Residue swaps in a nanobody against a bacterial ester cyclase

The target is an ester cyclase from Pseudomonadota, possibly one domain of the full protein, and the binder is a nanobody. Both chains are numbered sequentially from their first residue.

Target sequence: MLAPSWEDIPLAPGQAAGPEGIKPIIRMLAQAFPDVQIVVHDMIQELGRIAARAEISGTHLCEIFGIAPTGKKVSFRLHEFHVLEDGRLITTWHMEDWFGLFLQLGQFPPQA

Starting nanobody, the first running best: QVQLVETGGGLVQAGGSLRLSCATSGFNIEDYNLGWYRQAPGKERELVASIFDTGSTPYADSVKGRFTISRDNAKNTISLEMNSLKPDDTAVYYCNIKDVYEINYHNWGQGTQVTVSS

Every structure and every binding effect described here comes from computation; none was measured in a laboratory.

Would K98W strengthen how the binder grips the target? No, predicted binding stays roughly where it was. K98 sits in CDR3, where its side chain hydrogen-bonds to the backbone of the target's V36, in a loop. W98 loses that bond and makes only light contact with the target's P34. Nearby, V100 picks up the target's I26 and R27, and Y101 also reaches I26, while I103 lets go of I38. The likely reading is that the new nonpolar contacts roughly pay for the lost polar one. The starting design remains the running best.

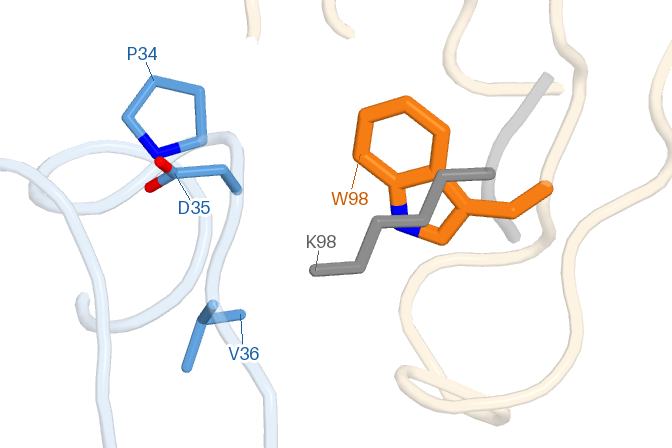
Close-up of K98W, with the old side chain in gray, the new one in orange and the target's P34, D35 and V36 in blue. In every panel, a dashed line is a polar contact in that particular model; the discussion ignores those that don't recur across predictions.

Does the S56G variant lose affinity for the target? No, it is predicted to gain affinity, and by a large margin. Position 56 is in CDR2, and neither the serine nor the glycine holds any lasting contact with the target. The visible changes are elsewhere: F52 now also touches the target's C62, and V100 touches R27. Glycine has no side chain, which may let the loop settle differently, but these contacts are too few to explain so large a gain. S56G is carried forward.

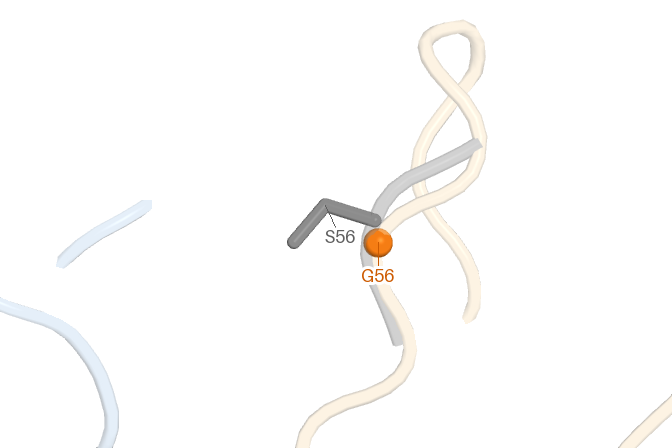
Close-up of S56G, where no target residue is close enough to be drawn.

Would P58I help or hurt the interaction with the target? Hurt, and badly, according to the prediction. P58, at the end of CDR2, rests against L61 and C62 in a loop of the target. For I58 the model cannot place the binder with confidence, so there are no new contacts to compare. Isoleucine is nonpolar too, so greasiness alone is apparently not enough here; the loss of proline's compact, rigid ring may be what matters. The running best keeps P58.

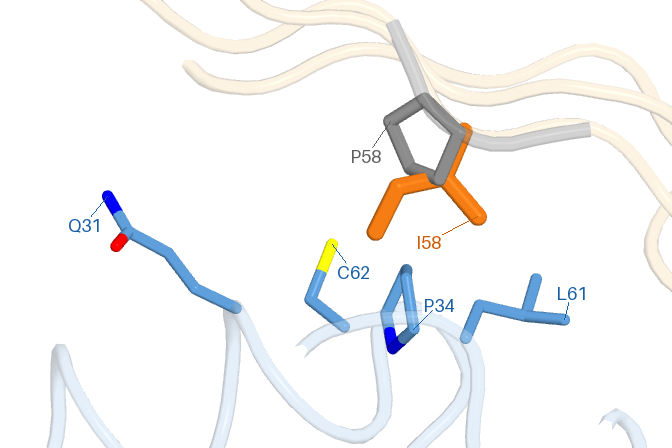
Close-up of P58I, laid onto the earlier design's pose, with the target's Q31, P34, L61 and C62.

Good or bad for binding: I103M? Bad, the model predicts. I103 is a CDR3 residue lying against the target's I26, V36, Q37 and I38. M103 keeps all of these but Q37. Around it, Y101 gains I26 and Y105 gains D35, including a hydrogen bond to its backbone. In exchange, Y37 leaves D35, K98 loses its hydrogen bond to the backbone of P34, and N104 loses its own to the backbone of I38. The new contacts presumably do not repay the lost ones. I103 stays.

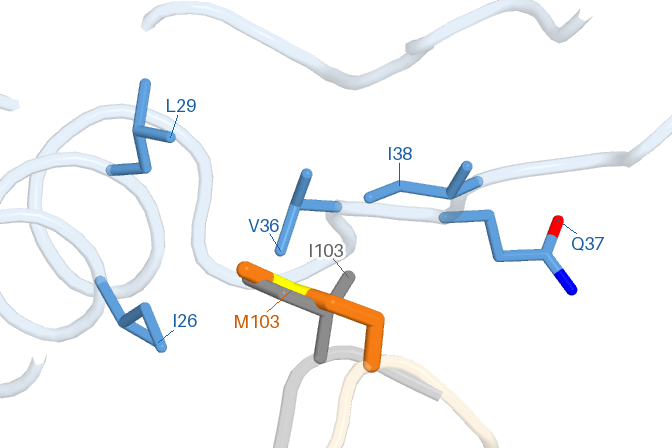
Close-up of I103M, with the target's I26, L29, V36, Q37 and I38.

What's the effect of K98R on binding to the target? Positive, by prediction. In the running best, K98 hydrogen-bonds to the backbone of both P34 and V36 on the target. R98 keeps both bonds and also lies against V36. Some neighbors give ground: S50 leaves P34, V100 leaves R27 and I103 leaves I26. Arginine keeps lysine's positive charge on a larger polar group, which probably suits a side chain that must bond and cover surface at once. K98R joins S56G in the running best.

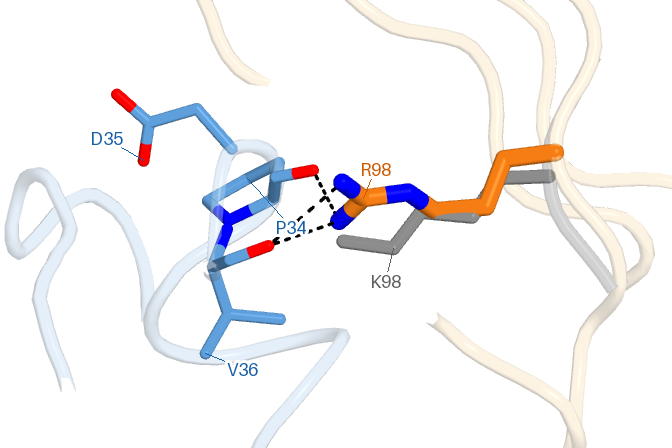
Close-up of K98R, with the target's P34, D35 and V36.

Does the I103L variant represent an improvement in binding to the target? No; predicted binding is neither better nor worse. I103 now touches V36 and I38 on the target, and L103 touches I26 and V36, so one nonpolar neighbor is exchanged for another. Leucine and isoleucine have the same size and the same greasy character, which fits the even result. With nothing gained, the running best keeps I103.

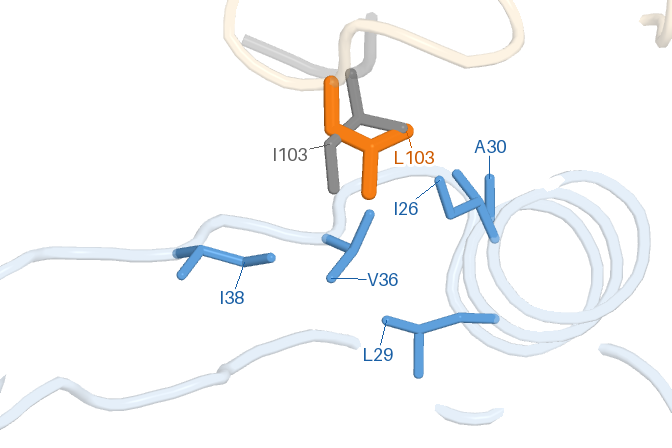
Close-up of I103L, with the target's I26, L29, A30, V36 and I38.

Would N104R strengthen how the binder grips the target? No, it is predicted to weaken the grip. N104, late in CDR3, has only slight contact with the target's I38, and R104 has no lasting contact at all. V100 gains R27, and I103 gains I26 and Q37. Against that, T54 loses a hydrogen bond to Q31, Y101 loses one to R27, and R98 no longer lies against V36. A long, charged side chain seems to find no partner beside nonpolar I38. N104 stays.

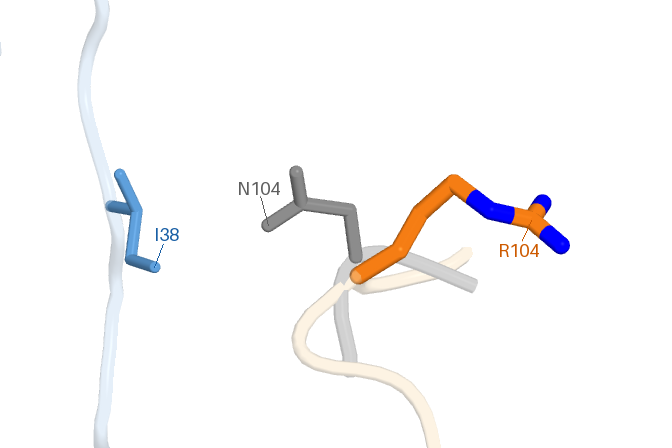
Close-up of N104R, with the target's I38.

Does the F52L variant lose affinity for the target? Yes, a large loss is predicted. F52, in CDR2, covers Q31 at the end of a target helix and P34 and C62 in nearby loops. L52 still reaches Q31 and P34 but not C62. S50 gains P34 and I103 gains I26, while P58 loses P34 and two hydrogen bonds vanish, T54 to Q31 and Y101 to R27. Leucine is greasy but smaller and has no aromatic ring, so it probably covers this patch less well. F52 stays.

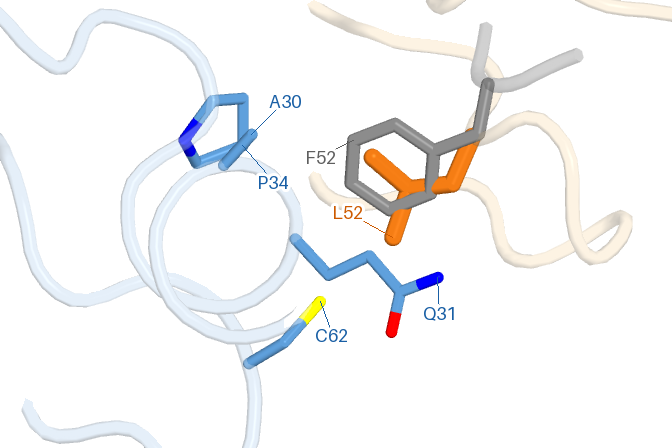
Close-up of F52L, with the target's A30, Q31, P34 and C62.

Would P58V help or hurt the interaction with the target? Hurt, the model expects, though less severely than P58I. P58 touches the target's P34, L61 and C62; V58 keeps the first two and loses C62. I103 gains I26, but T54 loses its hydrogen bond to Q31 and Y101 comes away from R27. Valine is close to proline in size and greasiness but lacks the ring, which again hints that the ring itself counts. The running best is unchanged.

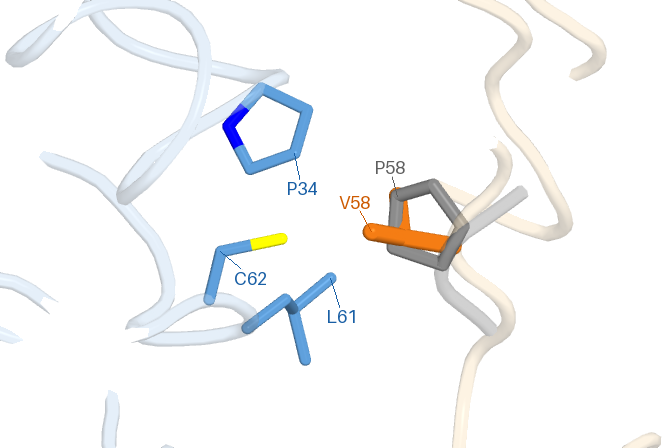
Close-up of P58V, with the target's P34, L61 and C62.

Good or bad for binding: R98Y? Bad, by prediction. R98 bonds to the backbone of the target's P34 and V36 and lies against V36. Y98 keeps only the bond to P34. Several neighbors do gain contacts, V100 with R27, Y101 with I26 and N104 with I38, yet the variant still falls behind. Tyrosine can hydrogen-bond but carries no positive charge, and it likely cannot do both of arginine's jobs. R98 stays.

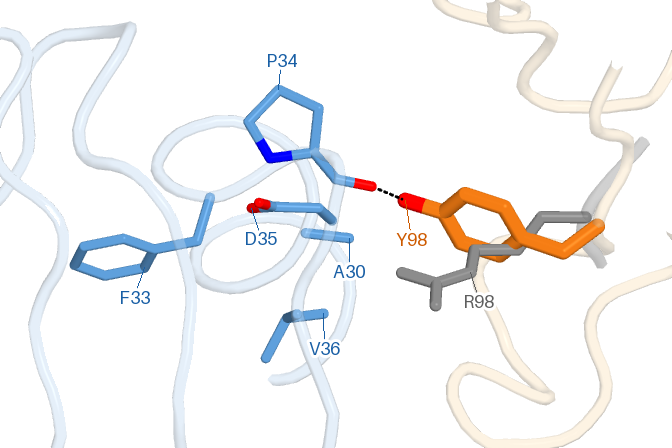
Close-up of R98Y, with the target's A30, F33, P34, D35 and V36.

What's the effect of F52T on binding to the target? Negative, and strongly so in the prediction. F52 covers the target's Q31, P34 and C62, whereas T52 only grazes Q31. Farther off, R98 loses both its contact with V36 and its hydrogen bond to that residue's backbone, and I103 gives up I38 for I26. Threonine is small and partly polar, so it probably leaves this nonpolar patch uncovered. F52 remains in place.

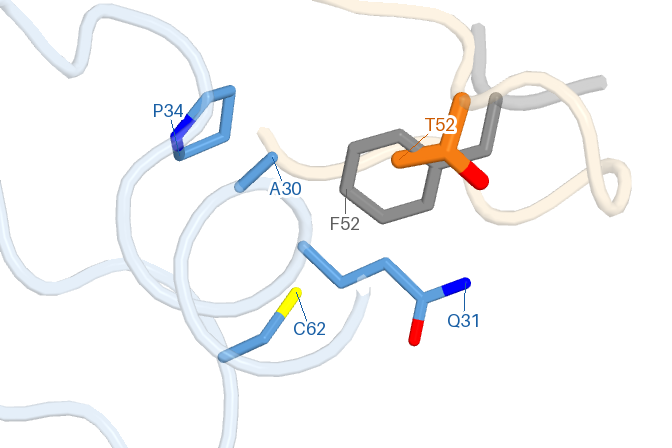
Close-up of F52T, with the target's A30, Q31, P34 and C62.

Does the N104E variant represent an improvement in binding to the target? No, a regression is predicted. N104's slight touch on I38 disappears, and E104 finds nothing lasting to replace it. V100 gains R27, and I103 gains I26 and Q37. Y37 loses D35, T54 loses its hydrogen bond to Q31, and R98 draws away from V36. Glutamate is negative where R104 was positive, so the sign of the charge does not seem to be the problem; charge of either kind may simply be unwelcome. N104 stays.

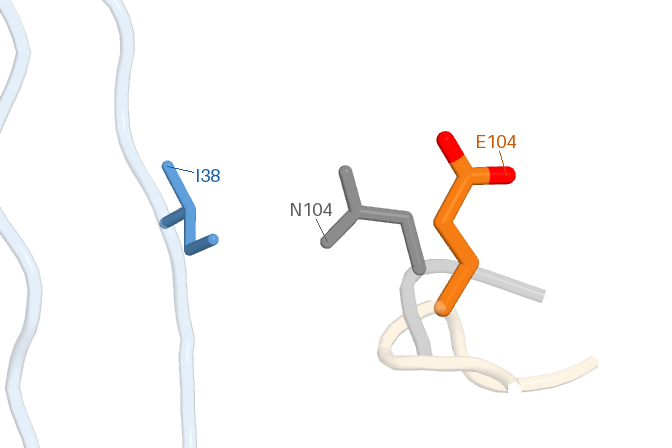
Close-up of N104E, with the target's I38.

Would N104K strengthen how the binder grips the target? No, the grip is predicted to weaken. K104, like the other charged residues tried here, has no lasting contact with the target. Y105 gains hydrogen bonds to the backbone of D35 and V36, but R98 loses its bond to V36, T54 loses its bond to Q31, and Y37 leaves D35. A charged side chain with no partner offers a plausible reason once more. The running best still has N104.

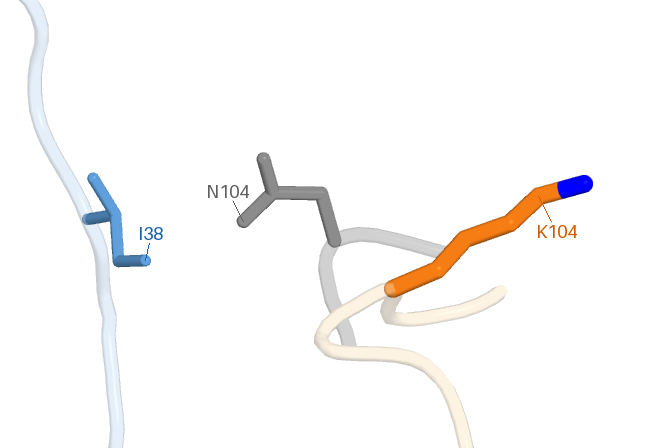
Close-up of N104K, with the target's I38.

Does the Y101F variant lose affinity for the target? No, it is predicted to gain affinity. Y101, in CDR3, lies against K23 and R27 on a target helix and hydrogen-bonds to R27. F101 gives up that bond, keeps both neighbors and adds I26. Phenylalanine is tyrosine without the polar hydroxyl, so the likely trade is one hydrogen bond for better nonpolar contact. Y101F is carried forward with S56G and K98R.

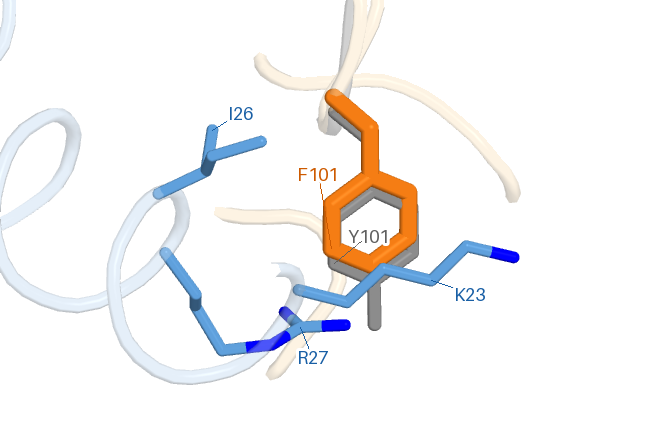
Close-up of Y101F, with the target's K23, I26 and R27.

Would F52L, now tried alongside F101, help or hurt the interaction with the target? Hurt, again by a large predicted margin. This time L52 keeps only Q31 and loses both P34 and C62. L47 gains L61 and I103 gains I26, while T54 loses its hydrogen bond to Q31. The smaller, non-aromatic side chain presumably falls short as it did before F101 was present. F52 stays.

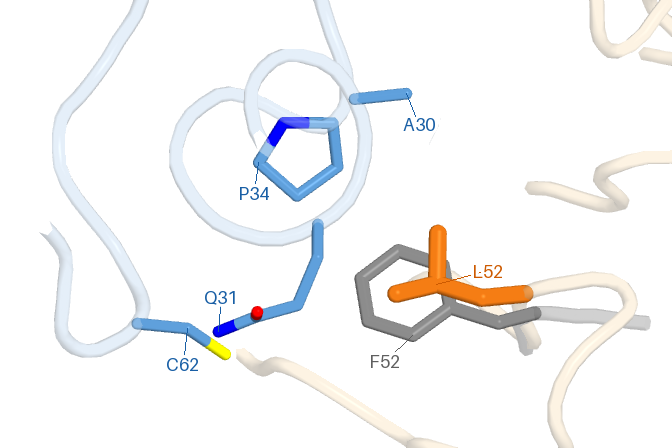
Close-up of F52L in the design carrying F101, with the target's A30, Q31, P34 and C62.

Good or bad for binding: P58Y? Bad, and by a wide margin in the prediction. P58 rests on the target's P34 and C62; Y58 keeps C62, adds L61 and loses P34. E44 forms a salt bridge with the target's K73, V100 gains R27 and I103 gains I26. Meanwhile Y37 and L47 both leave D35, and R98 leaves V36. Tyrosine is much bulkier than proline, and that bulk may disturb the fit. P58 stays.

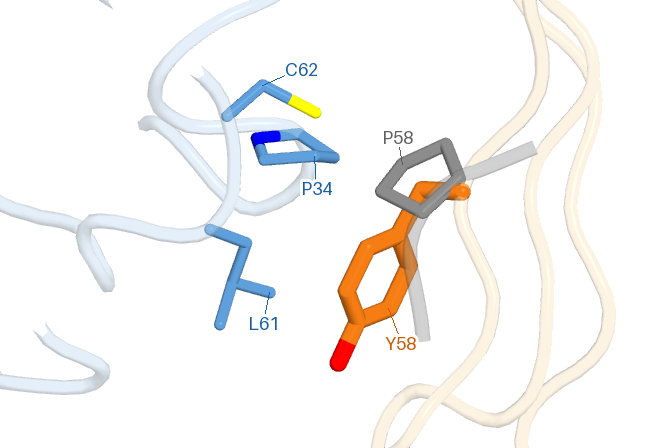
Close-up of P58Y, with the target's P34, L61 and C62.

The overall best is therefore the starting nanobody with S56G, K98R and Y101F, predicted to bind far better than the design it came from.

Final nanobody: QVQLVETGGGLVQAGGSLRLSCATSGFNIEDYNLGWYRQAPGKERELVASIFDTGGTPYADSVKGRFTISRDNAKNTISLEMNSLKPDDTAVYYCNIRDVFEINYHNWGQGTQVTVSS

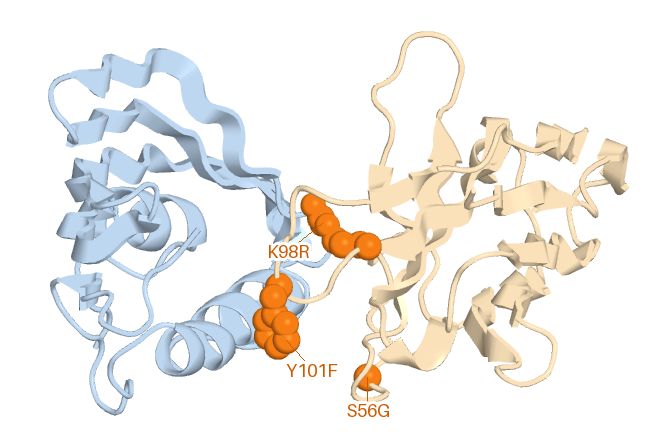
The whole final complex, with the target in pale blue, the binder in pale orange and the side chains that differ from the start as orange spheres.

What does this target want from a binder? At position 52 the predictions favor a large aromatic side chain over Q31, P34 and C62: leucine fails twice and threonine once. At 58 they favor proline beside P34 and C62; isoleucine, valine and tyrosine all do worse, so neither greasiness nor size replaces it. At 98 they favor arginine, which bonds to the backbone of P34 and V36 while covering V36; tyrosine is worse there, and tryptophan merely matched the earlier lysine. At 101, a single comparison favors phenylalanine over tyrosine against K23, I26 and R27. At 103, isoleucine and leucine serve equally well against the nonpolar strand and helix residues, but methionine does not. At 104, keep asparagine near I38 and avoid charge of either sign. Glycine at 56 is strongly favored, for reasons the contacts do not show. The modelled salt bridge from D53 to R27 and the hydrogen bond from T54 to Q31 also look worth keeping, although neither residue was itself varied.